Target, the flagellar transcriptional regulator FlhC from Cupriavidus sp. USMAA2-4: MQASELRRQKLDHARVLGEMGARAITMVSATDIRTSDARTLYKQLNDNQPSPSGQTPHSLEWYIERPSRQFHASLLLSLYKLALQNGIAHSQAFVWTYHTYYWLYRGKKEAPGTASQRIINTERAFYLIRRAKDLYGNSPTSHGEKIAVQECKLCGAEILTFAHEANFVCSVCAGGHSD

Starting design, a 94-residue minibinder: SDLEGLEDFAKIVADLIVKVVDVTEDNGGTRNPSEVRRRVRKAAEKVKNSAVKKLFRSLFIILAGDDDAIEYLKDLVKDNGDSEAFEDEIEKAE

Modelled complex:
């Protein structure tokens, strides 16, 4: 791919992220475009308003503090792994992952319940996906407060949760009724 | 372009999710884990790539654990799903 085509692709992906609510710092971090280009894109998409500033996410515990966050985070991680297995390059896989998640939860205003809404924004999704290699490769001897993807012993589902010694069972398998 | 690929990938994932939701809904809302596992296994039988099959099982279980998300996703995919595109993309992953 020629350098000019790669630059245009990065700008196209940054625009997609902006259309899905990304602020300029997230566009830069996810697509490696220039800061000035990201600020211009943000203004174009947001009625000429400047991109907000503020802290970026830095806590893995946030994703498992509530069941809905845990399910959405586990979904994002699974979509990312699936994108990589479909041959999407690492540099692009986040955009594909979040676009899929956004599409699944595309913001119908009368969607039922808070759990059915898009509760993980682009910034929190990017932080999570940036950690994916560590989350999938975490040591089984980690301290109990360490957070990682664990495979359910009974169904094989991969869920973001507290690290456990070899016996993780997901809430679906643990909470089911034996009939 | 790349943007067309993004849309196609999203539709393929949505089609897979529809199949998972249909499997779980046929239980009349039961949360019996052995029935969920059996139906997920049966729904995944058409997936040829073994690594992709495992990831789709994960997606099935994640969504089955969130009843509100299942209902919302059913409505979304009902408008936009395409099961034939799903099978083509699975074969490409191998």
């Amino acid at each position: 791919m020629q350098a000019s085509e790669l630059r245009r692709q990065k700008l196209d992906h940054a625009r997609v992220l902006g259309e899905m609510g990304a602020r300029a710092i997230t566009m830069v971090s996810a697509t490696d475009i220039r800061t000035s280009d990201a600020r211009t894109l943000y203004k174009q998409l947001n009625d000429n308003q400047p991109s907000p500033s503020g802290q970026t996410p830095h806590s893995l515990e946030w994703y498992i503090e509530r069941p809905s966050r845990q399910f959405h985070a586990s979904l994002l991680l699974s979509l990312y792994k699936l994108a990589l297995q479909n041959g999407i390059a690492h540099s692009q896989a986040f955009v594909w992952t979040y676009h899929t998640y956004y599409w699944l939860y595309r913001g119908k205003k009368e969607a039922p319940g808070t759990a059915s809404q898009r509760i993980i924004n682009t910034e929190r999704a990017f932080y999570l996906i940036r950690r994916a290699k560590d989350l999938y490769g975490n040591s089984p001897t980690s301290h109990g407060e360490k957070i990682a993807v664990q495979e359910c012993k009974l169904c094989g589902a991969e869920i973001l949760t507290f690290a456990h010694e070899a016996n993780f069972v997901c809430s679906v398998c643990a909470g089911g009724h034996s009939d | 372009s790349d943007l067309e690929g993004l849309e196609d990938f999203a539709k393929i994932v949505a089609d897979l999710i529809v199949k998972v939701v249909d499997v779980t809904e046929d239980n009349g809302g039961t949360r019996n884990p052995s029935e969920v596992r059996r139906r997920v296994r049966k729904a995944a039988e058409k997936v040829k790539n073994s690594a992709v099959k495992k990831l789709f099982r994960s997606l099935f279980i994640i969504l089955a654990g969130d009843d509100d998300a299942i209902e919302y996703l059913k409505d979304l995919v009902k408008d936009n799903g395409d099961s034939e595109a799903f099978e083509d993309e699975i074969e490409k992953a191998e």

The site on FlhC spanned helical stretches around Phe71–Asn86 and Trp96–Lys108, strand residues around Glu151–Ile159, and the segment near Cys173. All structures and binding outcomes here were computed, and none was tested experimentally. Each step edited the reference, meaning the best binder so far. The first reference was the starting design, which could not be placed confidently on the target.

## Step 1: positions 6 and 9

For the binder carrying p.Leu6Phe and p.Phe9Ser, predicted association was disfavored relative to the reference. These helix 1 edits added one aromatic ring and removed another. Neither design docked reliably, so contacts could not explain the drop.

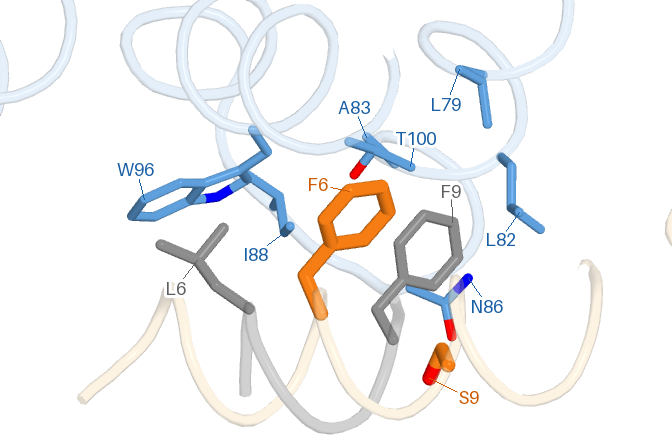
Edits p.Leu6Phe and p.Phe9Ser near target Leu79, Ile88 and Trp96, with old side chains gray, new ones orange and target residues blue. Each close-up shows one of several predicted models, with close polar atoms joined by dashes; a bond that most other predictions lack is treated as absent in the text.

## Step 2: positions 33, 64 and 66

The binder with p.Pro33Leu, p.Ala64Phe and p.Asp66Lys was a weaker predicted hit than the reference. Helices 2 and 3 gained hydrophobic bulk and a loop charge was reversed, but the placement remained too uncertain to interpret.

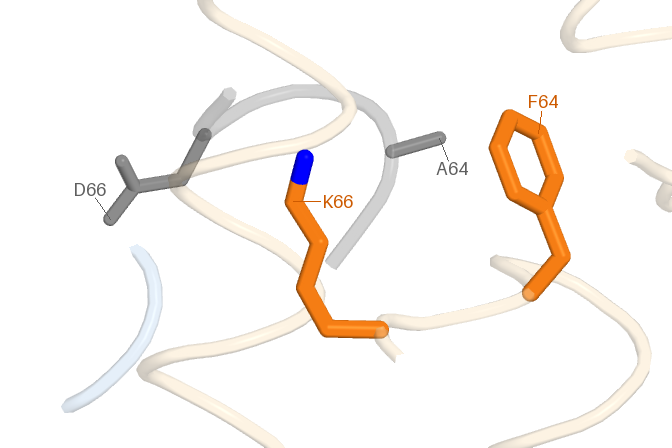
Edits p.Ala64Phe and p.Asp66Lys, with no target residue close enough to draw.

## Step 3: positions 62 and 68

With p.Ile62Gln and p.Asp68Glu, the binder was expected to bind less avidly. One edit made a helix 3 side chain polar, and the other lengthened an acid in helix 4. Again, there were no dependable contacts to compare.

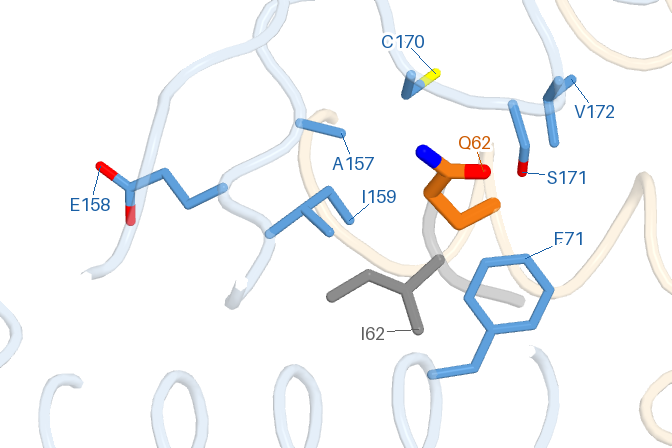
Edit p.Ile62Gln near target Phe71, Ile159 and Val172.

## Step 4: positions 55 and 72

With p.Leu55Val and p.Tyr72His, predicted association was favored, and this binder became the reference. A defined pose emerged. In helix 3, binder Val55 rested against target Leu82. In helix 4, binder His72 lay against target Leu104 and Tyr105 and hydrogen-bonded to the Leu104 backbone.

Both side chains were smaller than before and may have let the helices settle closer, with histidine offering both a flat ring and a polar nitrogen. Their separate contributions were unknown.

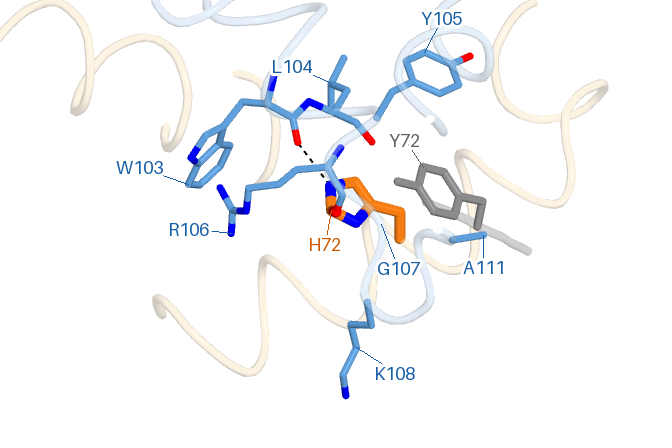
Edit p.Tyr72His beside target Leu104, Tyr105 and Arg106.

## Step 5: positions 6 and 66

The binder with p.Leu6Phe and p.Asp66Asn was a comparable predicted hit, and the reference stayed. Binder Leu6 had touched target Val16, Val95, Trp96 and His99, whereas phenylalanine met Ile88 and Trp96. Loop position 66 had no persistent partner in either form.

Elsewhere, binder Phe9 left target Trp96, while binder Ile12 and Arg37 engaged target Leu82 and Cys173, respectively. Gains and losses apparently balanced.

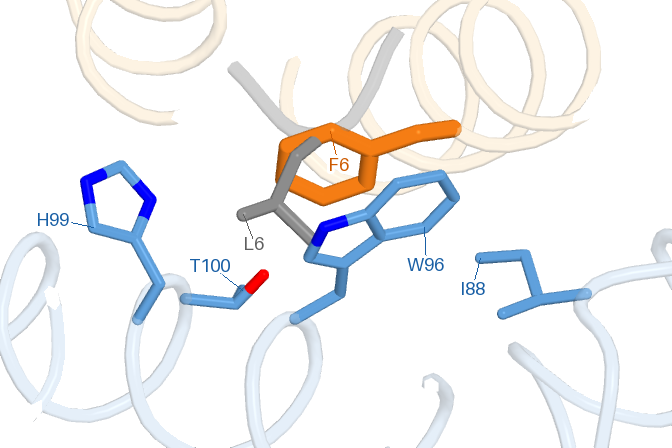
Edit p.Leu6Phe near target Ile88 and Trp96.

## Step 6: positions 58 and 73

With p.Ser58Gln and p.Leu73Ile, the binder was predicted to bind less avidly. Binder Ser58 in helix 3 had hydrogen-bonded to the backbone of target Glu158, while binder Leu73 only grazed target Leu104. The variant lacked a reliable pose, possibly because glutamine was too long for the space serine had occupied.

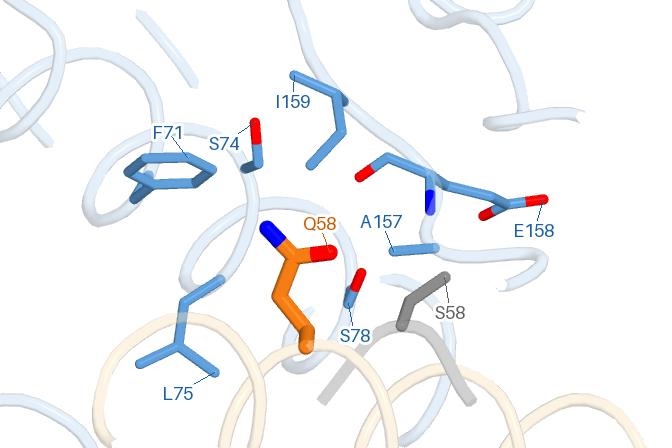
Edit p.Ser58Gln near target Ala157, Glu158 and Ile159.

## Step 7: positions 37 and 72

For the binder carrying p.Arg37Leu and p.His72Gln, predicted association was strongly disfavored. Binder Arg37 in helix 2 had merely brushed target Cys173, but binder His72 had both packed and hydrogen-bonded at target Leu104. Docking became uncertain. Glutamine can hydrogen-bond but has no ring, a plausible cause, although the arginine edit could also have mattered.

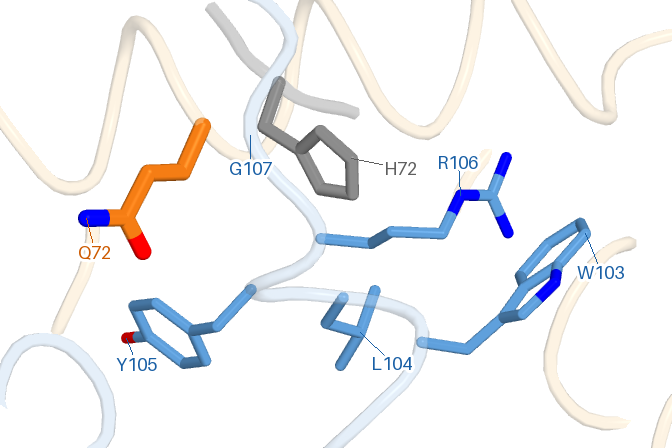
Edit p.His72Gln overlaid near target Leu104 and Tyr105.

## Step 8: positions 66 and 89

The binder with p.Asp66Ser and p.Glu89Lys was predicted to be a hit on par with the reference, which was kept. Neither the loop residue nor the helix 5 residue held a lasting target contact before or after, which probably explained the tolerance. Binder Arg37 moved against target Cys173 without evident benefit.

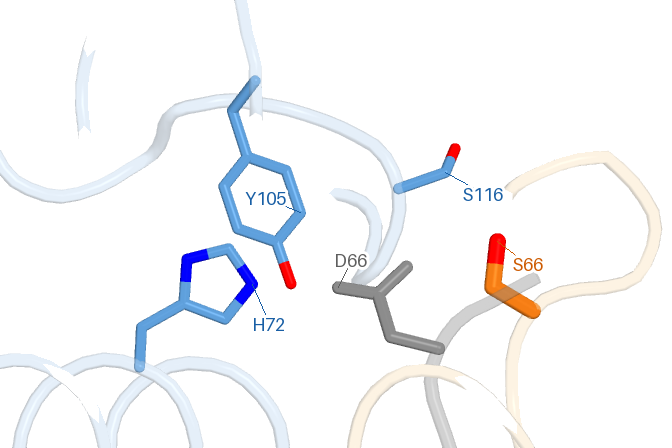
Edit p.Asp66Ser near target His72 and Tyr105.

## Step 9: positions 57, 62 and 89

With p.Arg57Gln, p.Ile62Pro and p.Glu89Asn, the binder was expected to bind far less avidly. Binder Arg57 had lain against target Gly156, and binder Ile62 against target Phe71, Ser74 and Leu75. Binder Glu89 had been unengaged. No dependable pose remained. Proline lacks a backbone amide hydrogen, so it may have distorted helix 3 as well as removing hydrophobic contact.

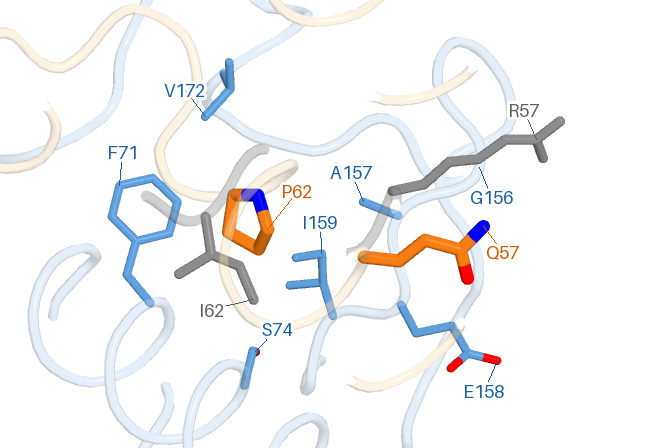
Edits p.Arg57Gln and p.Ile62Pro overlaid near target Phe71 and Gly156.

## Step 10: positions 64, 82 and 93

For the binder carrying p.Ala64Ile, p.Asp82Asn and p.Ala93Leu, predicted association was strongly favored, and all three edits entered the reference. Binder Leu93 in helix 5 reached target Trp96 and His99, where alanine had made no stable contact. Positions 64 in helix 3 and 82 in a loop stayed unengaged.

Binder Phe9 traded target Trp96 for Leu79, binder Ile12 met target Leu82, binder Pro33 met target Gly176, and binder Arg57 left target Gly156. Leucine covering an aromatic surface was an attractive explanation, but indirect effects of the other edits could not be excluded.

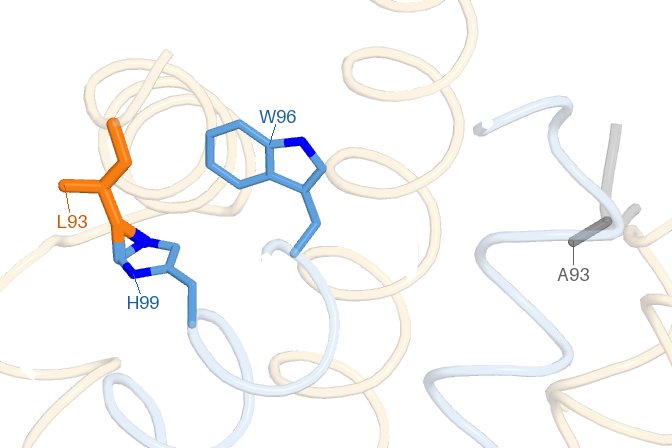
Edit p.Ala93Leu beside target Trp96 and His99.

## Step 11: positions 33, 51 and 61

The binder with p.Pro33Gly, p.Ala51Val and p.Ile61Thr was a much weaker predicted hit. Glycine gave up proline's contacts with target Cys173 and Gly176. Binder Val51 touched target Lys81 and Gln85, replacing a backbone hydrogen bond to Gln85. Binder Thr61 still met target Cys155, Ala157 and Val172, but placed a hydroxyl on this largely nonpolar patch. Each could have contributed, and binder Phe9, Arg37 and Val52 also lost contacts.

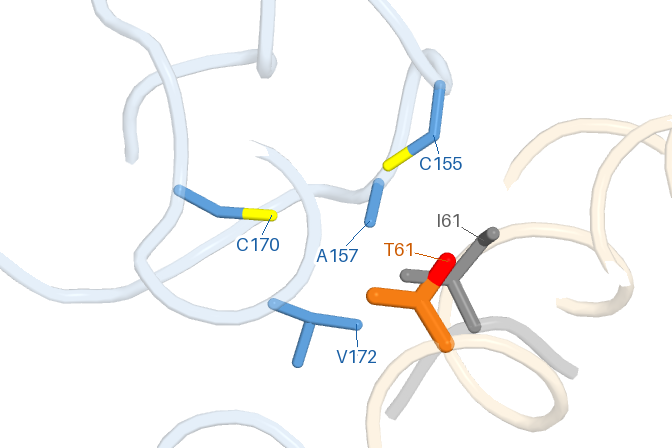
Edit p.Ile61Thr beside target Cys155, Ala157 and Val172.

## Step 12: positions 54, 65 and 66

With p.Lys54Asn, p.Gly65Phe and p.Asp66Leu, the binder was modelled to bind far less avidly. Asparagine hydrogen-bonded to target Glu158 but forfeited lysine's salt bridge to Glu151. Binder Asp66 had by now acquired hydrogen bonds to target His72 and Tyr105, which leucine could not make.

Binder Phe65 pressed against target Pro67, Phe71, Val172 and His177, where glycine had hardly reached the surface. The pose shifted and binder Pro33 disengaged, suggesting that the added bulk did not repay the lost interactions.

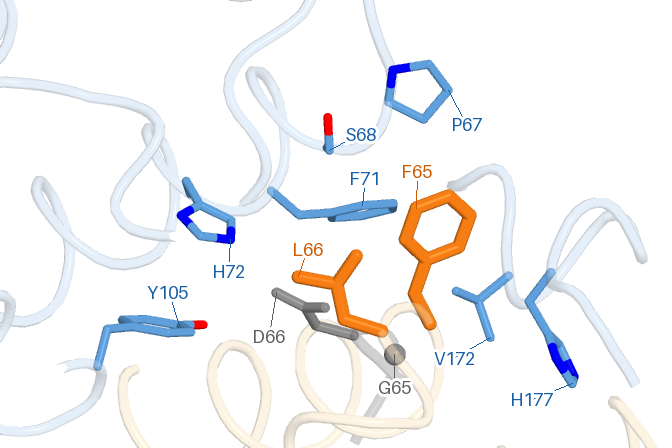
Edits p.Gly65Phe and p.Asp66Leu near target Phe71, His72 and Tyr105.

## Step 13: positions 2, 61 and 62

For the binder carrying p.Asp2Lys, p.Ile61Leu and p.Ile62Val, predicted association was strongly disfavored. Binder Asp2 had only skimmed the target loop around Ile88. The two isoleucines had covered target Cys155, Ala157 and Val172, and Phe71, Ser74, Leu75 and Ile159, respectively. The pose became unreliable even though both replacements were hydrophobic, hinting that shape mattered here.

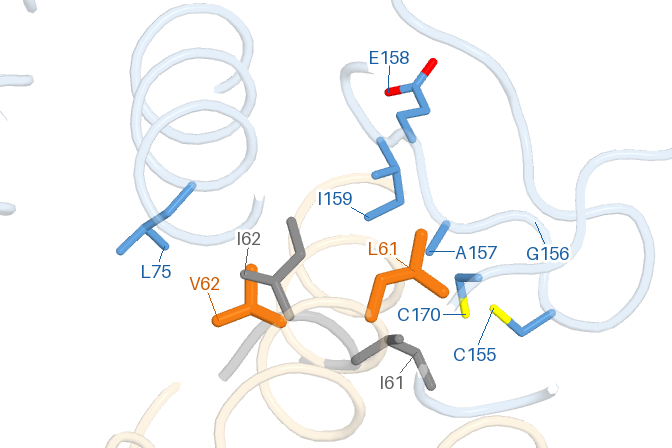
Edits p.Ile61Leu and p.Ile62Val overlaid near target Leu75, Cys155 and Ile159.

## Step 14: positions 8, 33 and 58

The binder with p.Asp8Lys, p.Pro33Ala and p.Ser58Ala was a far weaker predicted hit. It had no trustworthy placement. Binder Asp8 had been marginal, near target Asn86. The alanines removed the proline ring from target Cys173 and Gly176 and the serine hydroxyl from beside the Glu158 backbone, either of which might have been costly.

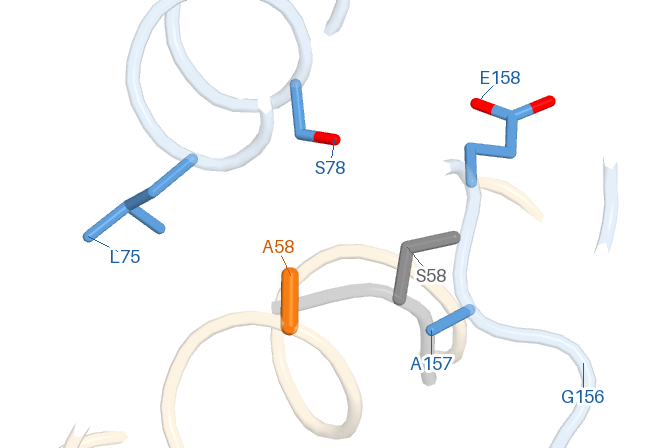
Edit p.Ser58Ala near target Ala157 and Glu158.

## Step 15: positions 2, 17 and 76

With p.Asp2His, p.Ile17Met and p.Leu76Tyr, the binder was expected to bind much less avidly. Position 2 stayed peripheral. Binder Ile17 in helix 1 and Leu76 in helix 4 had each touched both target Trp103 and Leu104. Methionine kept only Leu104 and tyrosine only Trp103, suggesting a poorer fit. Binder Phe9, Pro33 and Ala51 also lost contacts.

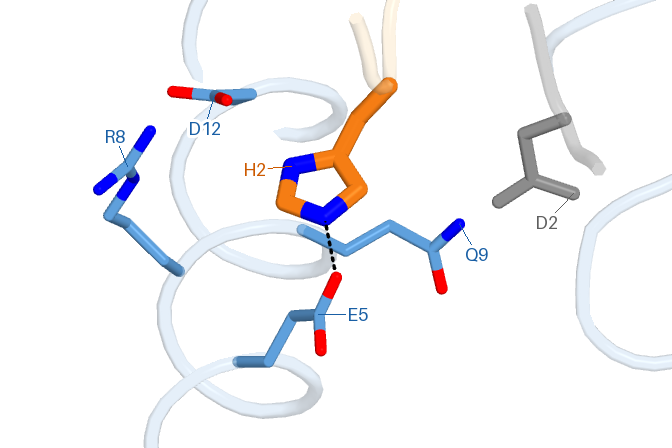
Edit p.Asp2His near target Glu5 and Gln9.

## Step 16: positions 61 and 86

For the binder carrying p.Ile61Leu and p.Phe86Tyr, predicted association fell far below that of the reference. Binder Leu61 retained target Cys155 and Ala157 but missed Val172. In helix 5, binder Tyr86 kept phenylalanine's contact with target Trp103 and added a hydrogen bond to Thr100, yet binder Phe9, Pro33 and Ala51 again lost contacts. Every variant replacing Ile61 had fared much worse, suggesting that its shape mattered, though it was never edited alone.

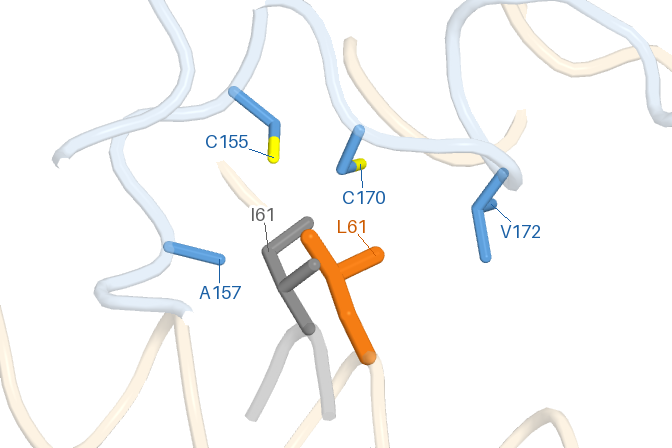
Edit p.Ile61Leu near target Cys155, Ala157 and Val172.

## Step 17: positions 2, 52 and 62

The binder with p.Asp2Lys, p.Val52Ala and p.Ile62Val was a weaker predicted hit. Binder Lys2 remained marginal. Alanine lost valine's contact with target Gln85, and the neighboring backbone hydrogen bond from binder Ala51 disappeared. Binder Val62 kept target Phe71 and Leu75 but exchanged Ser74 and Ile159 for His72 and Tyr105. The shorter side chains probably seated helix 3 less snugly.

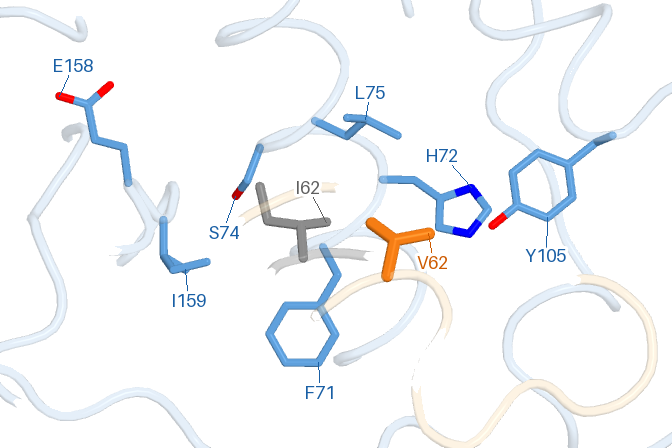
Edit p.Ile62Val near target Phe71, Leu75 and Ile159.

## Step 18: positions 52 and 89

With p.Val52Trp and p.Glu89Ile, the binder was predicted to bind far less avidly. Tryptophan extended valine's contact with target Gln85 to Leu82 and Asn86, but may have crowded helix 1: binder Phe9 and Ile12 lost contacts, while Asp2 and Leu3 met the target's N-terminal region. Binder Glu89, unengaged in step 8, had since come to lie against target Trp103 and form a salt bridge with Arg106. Isoleucine did neither.

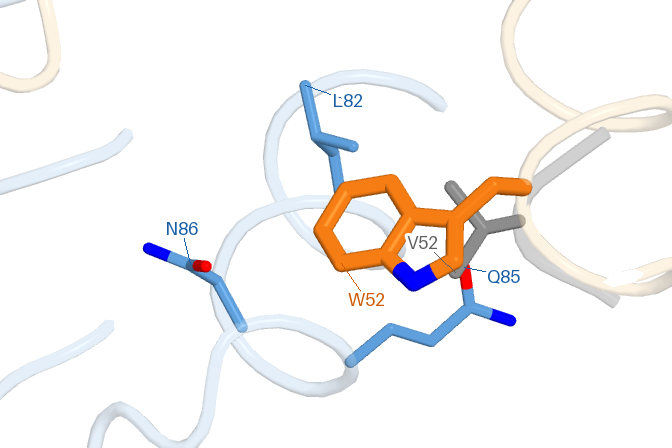
Edit p.Val52Trp beside target Leu82, Gln85 and Asn86.

## The resulting design

The best binder came from step 10 and carried p.Leu55Val, p.Tyr72His, p.Ala64Ile, p.Asp82Asn and p.Ala93Leu. Its modelled interface was confident, and its predicted binding far exceeded that of the start.

Final sequence: SDLEGLEDFAKIVADLIVKVVDVTEDNGGTRNPSEVRRRVRKAAEKVKNSAVKKVFRSLFIILIGDDDAIEHLKDLVKDNGNSEAFEDEIEKLE

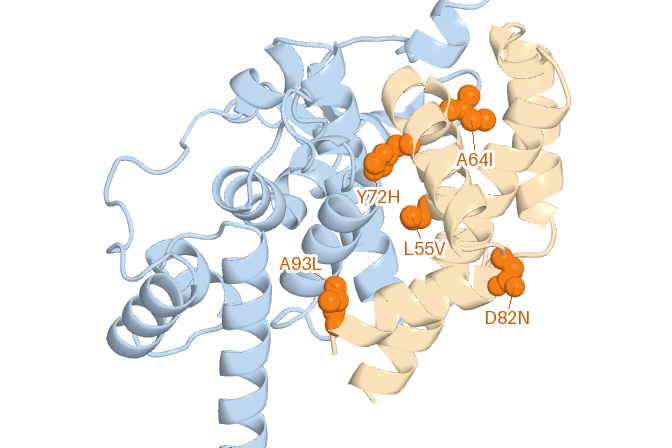
The final complex, with the target pale blue, the binder pale orange and the changed side chains as orange spheres.

## What the predictions favored

Because edits came in groups, these preferences were inferences. The predictions favored a closely fitted helix 3, with compact binder Val52 and Val55 against the target's Ser78–Gln85 stretch, small polar Ser58 at the target Glu158 backbone, and isoleucines at 61 and 62 on the nonpolar surface around target Val172 and Phe71. Binder Phe9 covered target Leu79 and Ile88, binder Ile17, Leu76 and Phe86 covered target Trp103, binder Leu93 covered target Trp96, and binder Pro33 met target Cys173.

Polar partners completed the fit: binder His72 at the target Leu104 and Arg106 backbone, binder Asp66 at target His72 and Tyr105, binder Lys54 at target Glu151, and binder Glu89 at target Arg106.

The predictions disfavored variants with proline in helix 3, large aromatics at 52 or 65, or even conservative replacements at 61 and 62. Once the acids at 66 and 89 had partners, variants making them hydrophobic also fared poorly, so tolerance seen in one pose was no guarantee in the next.